The target is a DNA-binding MarR family transcriptional regulator from Burkholderia.

Target sequence: MARAPRTAIGSRASDEAHAFGRLLLRADLALHQAITRCTQDALQVTAQQARVLYLVERAELTRAAEISRQCEVDPKAITRMVDRLVRDGFLQRRRGTIDRRVVELVLTARGHAVAAGTPAAFREAHERLFAGFEAQDTARLAMLLQRILER

Starting minibinder sequence: MTLDELLIRFFKSARKVMYGDEELDDATFARLTGELKEIITFIRRNRVRDPEHLNLLRMAINVFRNIRKQYLAKKAREGQ

This is the structural model for those sequences.
Amino acid sequence: MARAPRTAIGSRASDEAHAFGRLLLRADLALHQAITRCTQDALQVTAQQARVLYLVERAELTRAAEISRQCEVDPKAITRMVDRLVRDGFLQRRRGTIDRRVVELVLTARGHAVAAGTPAAFREAHERLFAGFEAQDTARLAMLLQRILER
Amino acid sequence: MTLDELLIRFFKSARKVMYGDEELDDATFARLTGELKEIITFIRRNRVRDPEHLNLLRMAINVFRNIRKQYLAKKAREGQ
Repeated sequence: MARAPRTAIGSRASDEAHAFGRLLLRADLALHQAITRCTQDALQVTAQQARVLYLVERAELTRAAEISRQCEVDPKAITRMVDRLVRDGFLQRRRGTIDRRVVELVLTARGHAVAAGTPAAFREAHERLFAGFEAQDTARLAMLLQRILER
Repeated sequence: MTLDELLIRFFKSARKVMYGDEELDDATFARLTGELKEIITFIRRNRVRDPEHLNLLRMAINVFRNIRKQYLAKKAREGQ
């Protein structure tokens, strides 16, 4: 089936927009996979689980809604993740000490171990992902990405 | 103190240092060293063989090794 001829500029611009979008999504996936390899090896959790447990510990979060806001994740997805973290022994549910009708999340010793190890696992993944990059190139990349987020 | 309480104390202390919320000076490093030694002593004295607690000890040792690496790098920079 023959394609109709197009102007090189218009066709090239559309192809570049699609390629950039796919590249960005693939880079994000590669980053998540690199971090998960490190957190799985060191902490036996995914990158997202490690981040959640870290934030729970550091920010003293006790409610799923707080976690959803801090992580910018859909509340239903957070509920499923919290259920899994409780089942797997990283969190436990307890009645609130101030209002006993409230269910509070508390880190177990295993949850605290993950929270303590998370900064090093993320740092290792970053070092491996950007190995061989010039520091100015990674800094420029971060600035360009930040400009996107501020739009 | 229970073994879980000793582990939680160590992990809380270590997390603060690893993220930079607390300075890793000589006194802080000595305290973390002492907290880890207390865990090891507890496990030896009580002959803890439970796989979960032994894995938590492994994780504590790994966290401590990262802190020691950071501490020694800091001392090397200060010695130049």

All the structures and binding outcomes that follow come from computation, and none has been measured.

## Alanine 73 to lysine

What happens when we change alanine 73 to lysine, in the binder's third helix? The candidate ties by the score with the starting design, which remains the running best. Neither the small alanine nor the long, positively charged lysine keeps in contact with the target, so the added charge probably has nothing to act on.

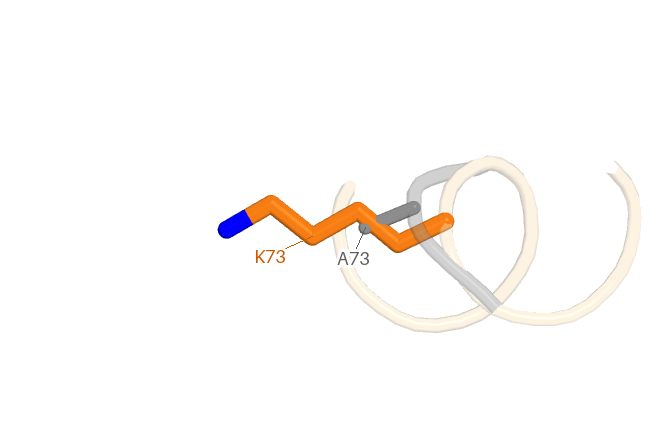
Alanine 73 to lysine, with the old side chain gray and the new one orange; target residues, blue in the close-ups, are too distant to appear here. In every panel, a dashed line is a polar contact in that particular model; a bond that most other predictions lack is treated as absent in the text.

## Lysine 74 to tyrosine

And one residue along, how does lysine 74 to tyrosine fare? It is far inferior by the score. The binder's Lys74 has no lasting contact with the target, yet with tyrosine there the binder can no longer be placed with confidence. The contacts do not explain this result.

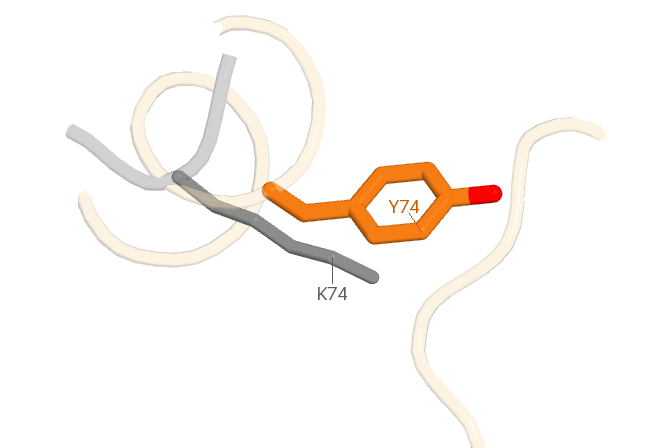
Lysine 74 to tyrosine, with no target residue near enough to draw.

## Lysine 12 to glutamate

What if we reverse a charge in the binder's first helix, changing lysine 12 to glutamate? By the score, this candidate is far inferior to the running best. Lys12 lies against the target's His112, whereas the glutamate version has no reliable predicted complex. Glutamate offers a shorter hydrocarbon stem to lay against the histidine ring, and its negative charge may be unwelcome near the target's Glu57.

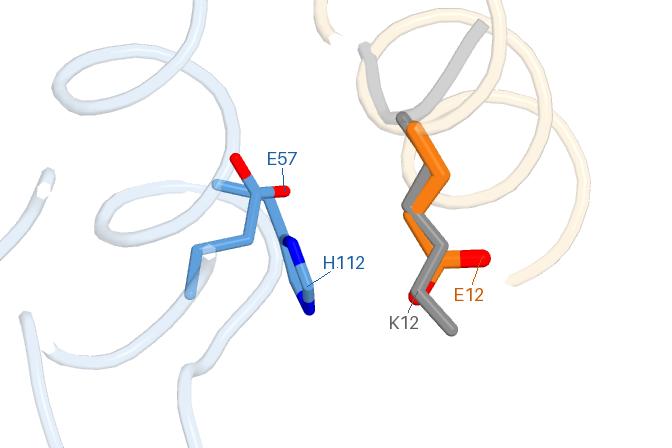
Lysine 12 to glutamate, beside the target's Glu57 and His112.

## Methionine 18 to phenylalanine

Further along that helix, what would you expect from methionine 18 to phenylalanine? The mutation proves inferior by the score, and by a wide margin. Met18 rests on the target's Pro119 and Ala120, and with phenylalanine the binder's position becomes uncertain. Both side chains are hydrophobic, but methionine can bend, and a broad, rigid ring may not fit so close to the target helix.

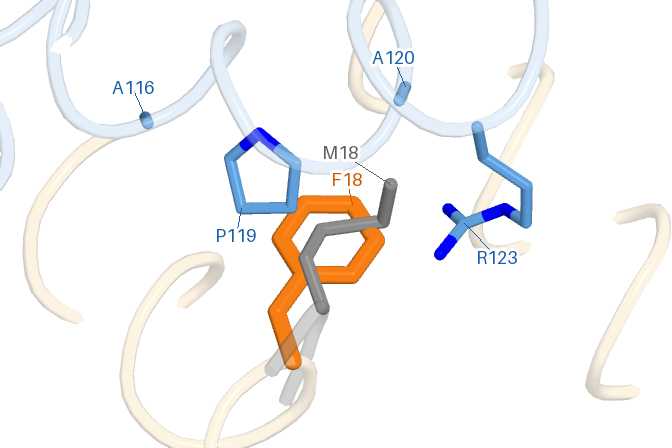
Methionine 18 to phenylalanine, with the target's Ala116, Pro119, Ala120 and Arg123.

## Asparagine 55 to serine

Does it matter if we change asparagine 55 to serine, one polar residue for another in the binder's third helix? It does: the candidate is far inferior by the score. Asn55 only grazes the target's Gln44, but the serine version yields no convincing binding arrangement. The longer amide may offer a polar reach that serine lacks, though so faint a contact hardly accounts for the size of the loss.

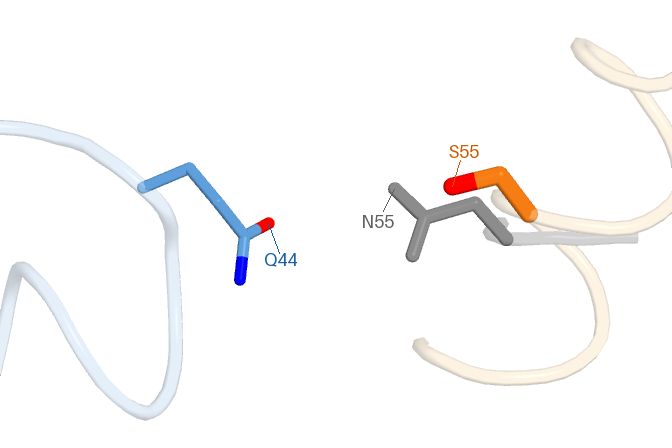
Asparagine 55 to serine, near the target's Gln44.

## Arginine 58 to aspartate

How about changing the binder's arginine 58 to aspartate, a turn further on? The score marks this candidate as greatly inferior. The arginine just brushes the target's Ala42 and Gln44, and with aspartate the prediction fails to settle on a complex. A short acid in place of a long base could upset the local charge balance, but these light contacts leave the cause open.

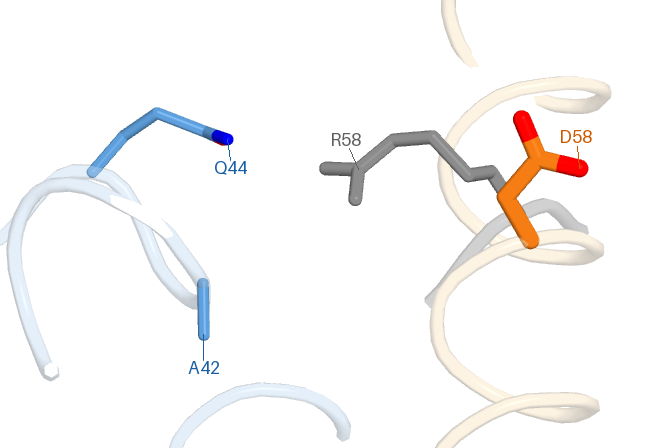
The binder's arginine 58 to aspartate, with the target's Ala42 and Gln44.

## Phenylalanine 11 to glutamine

Back in the first helix, what comes of changing phenylalanine 11 to glutamine? The result is far inferior by the score. The ring of Phe11 covers the target's His112, Ala113 and Ala116, while the glutamine version finds no dependable placement. Small alanines leave a shallow, nonpolar surface that suits a ring. In this design, at least, a polar amide may be hard to bury there without hydrogen-bond partners.

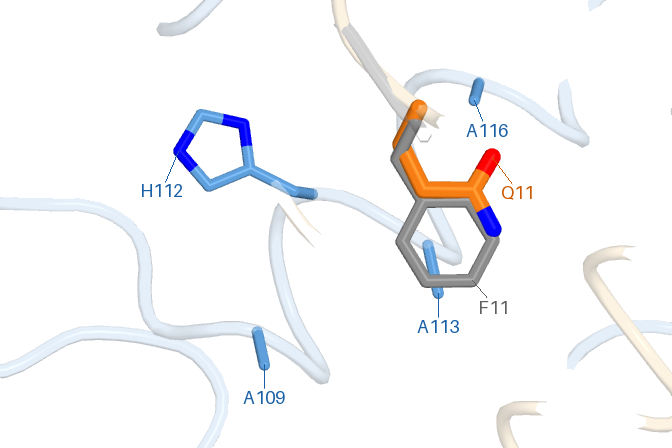
Phenylalanine 11 to glutamine, facing the target's Ala109, His112, Ala113 and Ala116.

## Lysine 12 to histidine

Suppose we change lysine 12 to histidine, which is mostly uncharged: where does that land? It lands far inferior to the running best by the score. Lysine leans on the target's His112, and with histidine no trustworthy complex emerges. Since glutamate also fails here, repulsion of a negative charge cannot be the whole story. Both replacements give up lysine's flexible length and its dependable positive charge, and either could matter.

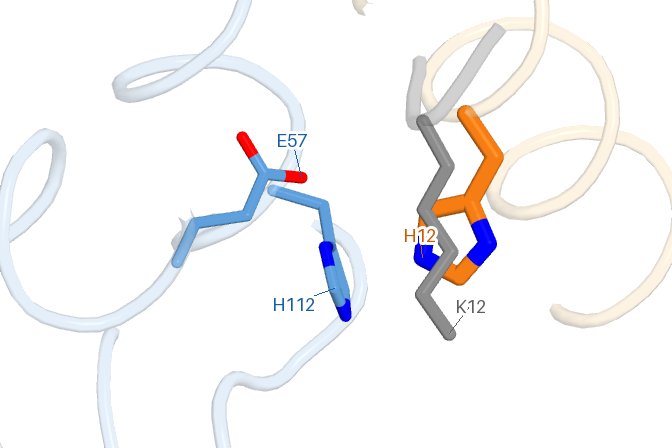
Lysine 12 to histidine, alongside the target's Glu57 and His112.

## Methionine 59 to phenylalanine

What does methionine 59 to phenylalanine do in the third helix? It makes the candidate far inferior by the score, so the starting design is still the running best. Met59 nestles against the target's Leu43 and Ala113, but the phenylalanine version cannot be positioned with any assurance. The likely issue is shape, since a slender, flexible chain can follow a hydrophobic surface where a flat ring would collide.

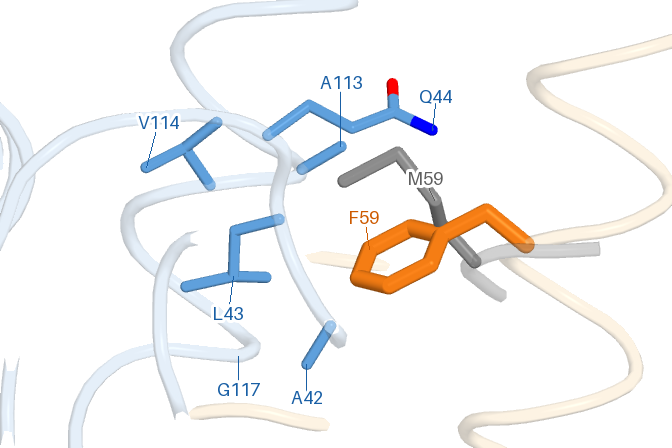
Methionine 59 to phenylalanine, among target residues including Leu43, Ala113, Val114 and Gly117.

## Methionine 18 to alanine

What follows from changing methionine 18 to alanine, in the first helix? This candidate is far superior by the score and becomes the running best, so Ala18 is carried forward. Where methionine meets the target's Pro119 and Ala120, alanine meets only Pro119.

Set this beside the large loss with phenylalanine at the same position. The pattern suggests that space is tight: a methyl group keeps a nonpolar contact with the proline and may let the helices settle together more easily. Alanine also favors helix formation, which could contribute.

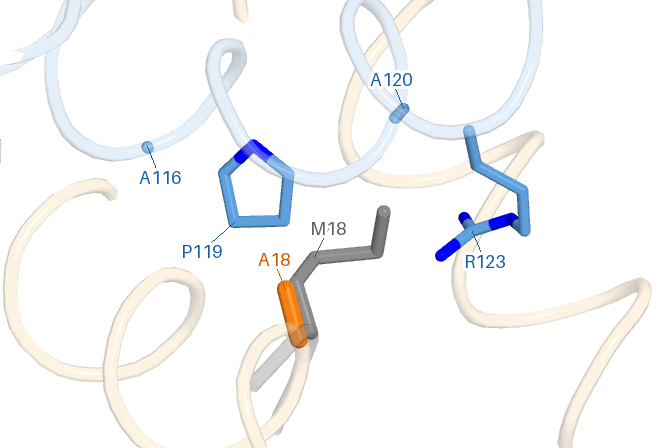
Methionine 18 to alanine, opposite the target's Ala116, Pro119, Ala120 and Arg123.

## Glutamine 70 to lysine

With Ala18 in place, what is the effect of glutamine 70 to lysine? By the score it is about level with the running best, and it is not kept. Gln70, in the third helix, skims the target's Arg123, while lysine makes no persistent contact. A positive side chain is an unlikely partner for arginine, but there seems to be little to lose here in this design.

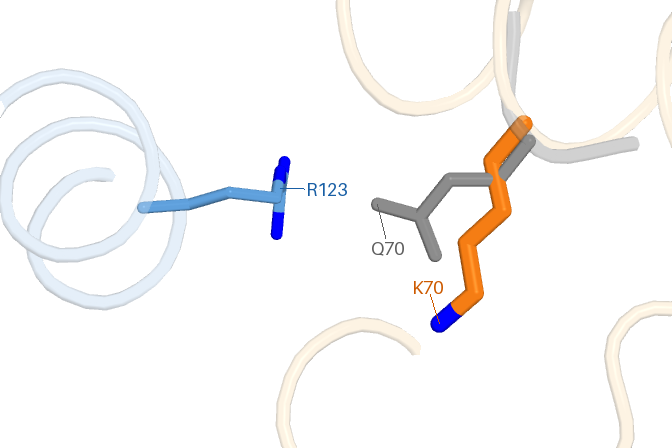
Glutamine 70 to lysine, near the target's Arg123.

## Arginine 15 to aspartate

How does the binder respond when we change arginine 15 to aspartate, in its first helix? The candidate comes out far inferior by the score. Arg15 stretches across the target's Tyr54, Glu57, Arg58, Ala115 and Ala116, forming a salt bridge with Glu57. With aspartate, the predicted complex is unreliable.

You might have expected an acid to suit the target's Arg58, whose positive charge lies close to that of the binder's Arg15. But aspartate is probably too short to span this surface, and it would face Glu57 with a like charge.

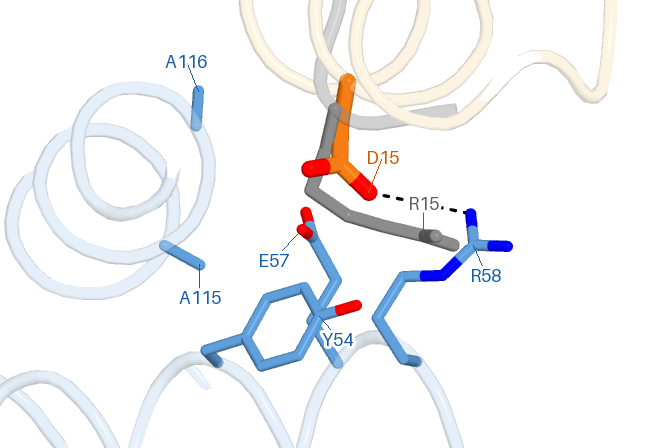
Arginine 15 to aspartate, with the target's Tyr54, Glu57, Arg58, Ala115 and Ala116.

## Lysine 69 to arginine

What about lysine 69 to arginine, in the third helix? The score barely distinguishes it from the running best, which stands. Neither side chain holds a contact with the target, and the positive charge is preserved, so the interface presumably sees little difference.

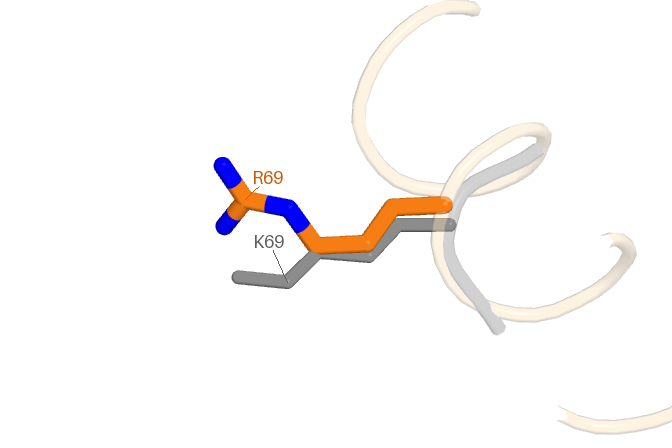
Lysine 69 to arginine, with no target residue within drawing range.

## Tyrosine 19 to serine

Near the end of the first helix, how does tyrosine 19 to serine turn out? It is superior by the score, and Ser19 joins Ala18 in the new running best. Before the mutation, Tyr19 touches the target's Tyr54, Arg58 and Pro119, whereas serine retains only Tyr54.

As at neighboring position 18, a smaller residue does better while touching less of the target, although this gain is not as large. Perhaps this end of the helix is crowded, and serine relieves that while keeping a hydroxyl group that can face water.

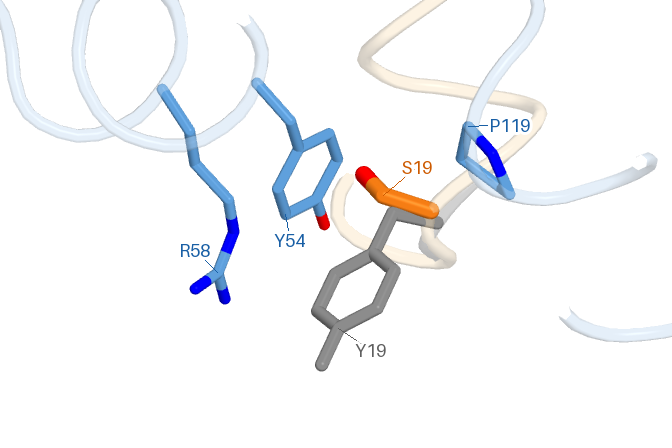
Tyrosine 19 to serine, beside the target's Tyr54, Arg58 and Pro119.

## Leucine 7 to valine

Toward the other end of that helix, what do we get from leucine 7 to valine? We get a near tie by the score, and the running best is unchanged. Leu7 has no regular contact with the target, and valine makes only a glancing one with the target's Ala109. That touch appears too slight to matter.

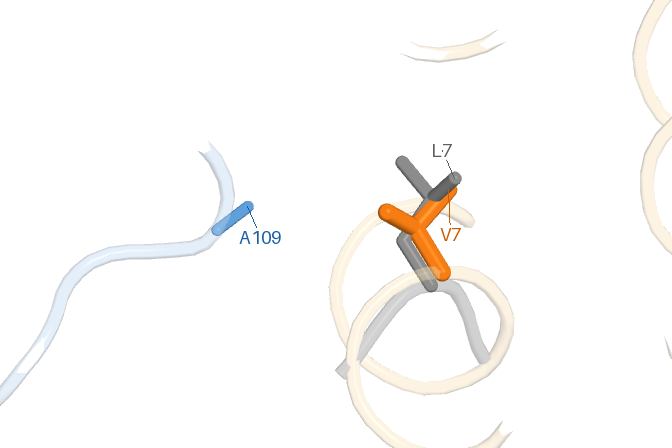
Leucine 7 to valine, near the target's Ala109.

## Leucine 7 to lysine

And if we bring in a charge, changing leucine 7 to lysine? The candidate is neither superior nor inferior by the score, so leucine stays. Like leucine, lysine does not steadily engage the target. That both a branched hydrophobic residue and a charged one are tolerated suggests that this position lies at the margin of the interface.

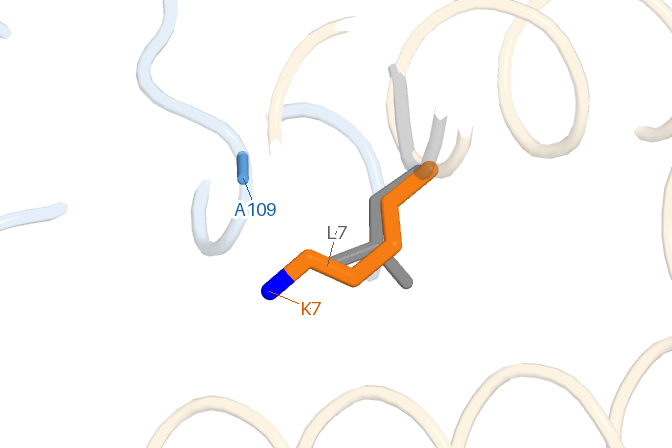
Leucine 7 to lysine, shown with the target's Ala109.

## Isoleucine 8 to leucine

Next door, what happens when we move a side-chain branch by changing isoleucine 8 to leucine? The two designs are comparable by the score, and the mutation is left behind. Ile8 sits against the target's Ala109 and His112, while leucine keeps only His112. A hydrophobic residue of the same size seems to serve about equally well.

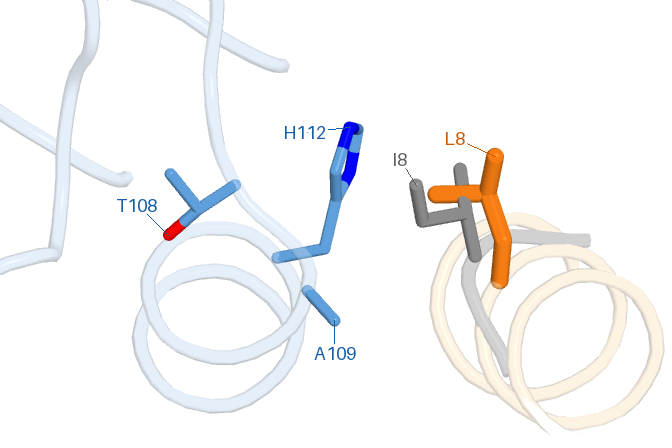
Isoleucine 8 to leucine, with the target's Thr108, Ala109 and His112.

## Phenylalanine 11 to serine

What would you predict for phenylalanine 11 to serine? By the score it roughly matches the running best, which keeps its phenylalanine. Serine still meets the target's His112 but gives up Ala113 and Ala116. Elsewhere, the binder's Asp4 gains contact with the target's Ala109, its Asn55 forms a hydrogen bond to the target's Gln44, and its Met59 reaches the target's Val114.

These gains may offset the missing ring, so the earlier loss with glutamine cannot mean that an aromatic residue is essential. Serine may be easier to accommodate than glutamine, or Ala18 and Ser19 may make the binder more forgiving. Because the two mutations are made in different designs, we cannot separate these explanations.

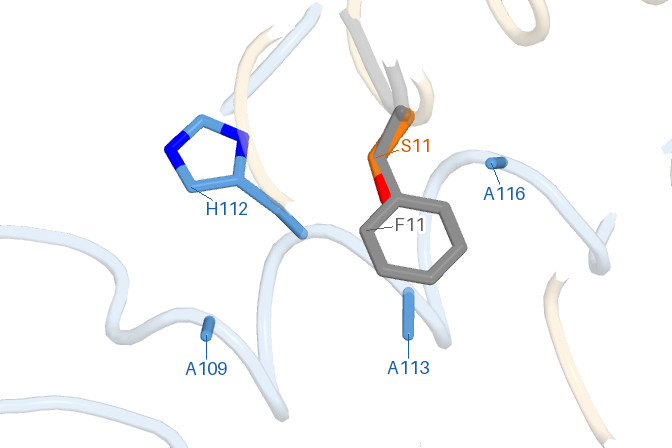
Phenylalanine 11 to serine, facing the target's Ala109, His112, Ala113 and Ala116.

## Leucine 56 to isoleucine

In the third helix, how does leucine 56 to isoleucine compare? It is essentially even by the score and is not adopted. Leu56 lies on the target's Ala109 and Arg110, whereas isoleucine holds only Arg110. Meanwhile the binder's Leu7 picks up the contact with Ala109, so one hydrophobic side chain may be covering for another.

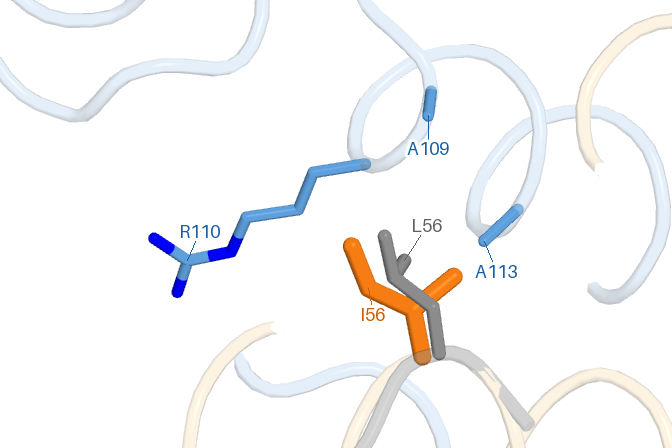
Leucine 56 to isoleucine, with the target's Ala109, Arg110 and Ala113.

## What this target wants

The overall best design carries methionine 18 to alanine and tyrosine 19 to serine. It is far superior to the starting design by the score, and its interface is predicted with confidence.

Final sequence: MTLDELLIRFFKSARKVASGDEELDDATFARLTGELKEIITFIRRNRVRDPEHLNLLRMAINVFRNIRKQYLAKKAREGQ

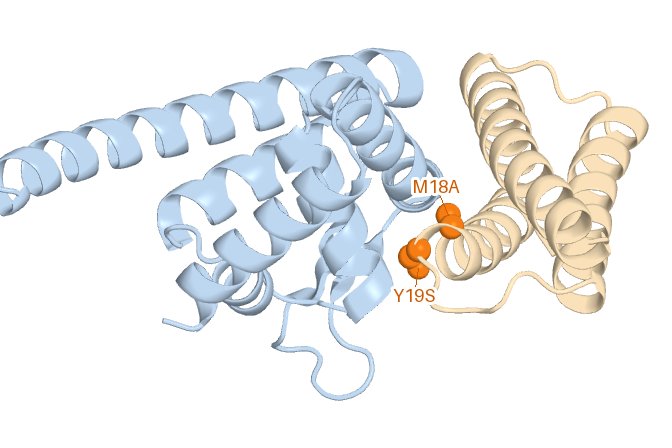
The whole final complex, with the target pale blue, the binder pale orange and the side chains that differ from the start as orange spheres.

The predictions favor a binder that lays hydrophobic side chains from its first and third helices along the target's alanine-rich helix. Ile8 and Phe11 together cover the target's Ala109, His112, Ala113 and Ala116, while Leu56, Met59 and Val63 meet the target's Leu43, Ala109, Arg110, Ala113 and Ala116. Positions 8 and 56 accept either leucine or isoleucine, but position 59 prefers flexible methionine to phenylalanine. Position 11 tolerates serine in the final design, although glutamine fares badly in the starting one.

Around this patch, the predictions favor long, positive side chains at binder positions 12 and 15, with lysine on the target's His112 and arginine paired with the target's Glu57. The final model also shows the binder's Asp21 in a salt bridge with the target's Arg58, its Asn66 against the target's Ala120, and its Gln70 hydrogen-bonded to the target's Arg123, though no candidate establishes that these are needed.

The gains in predicted binding come from small residues at binder positions 18 and 19, facing the target's Pro119 and Tyr54. The predictions argue against bulk at 18 and against acids at 12 and 15. They also favor keeping the binder's Asn55, Arg58 and Lys74, where the replacements tried are costly despite little or no contact with the target.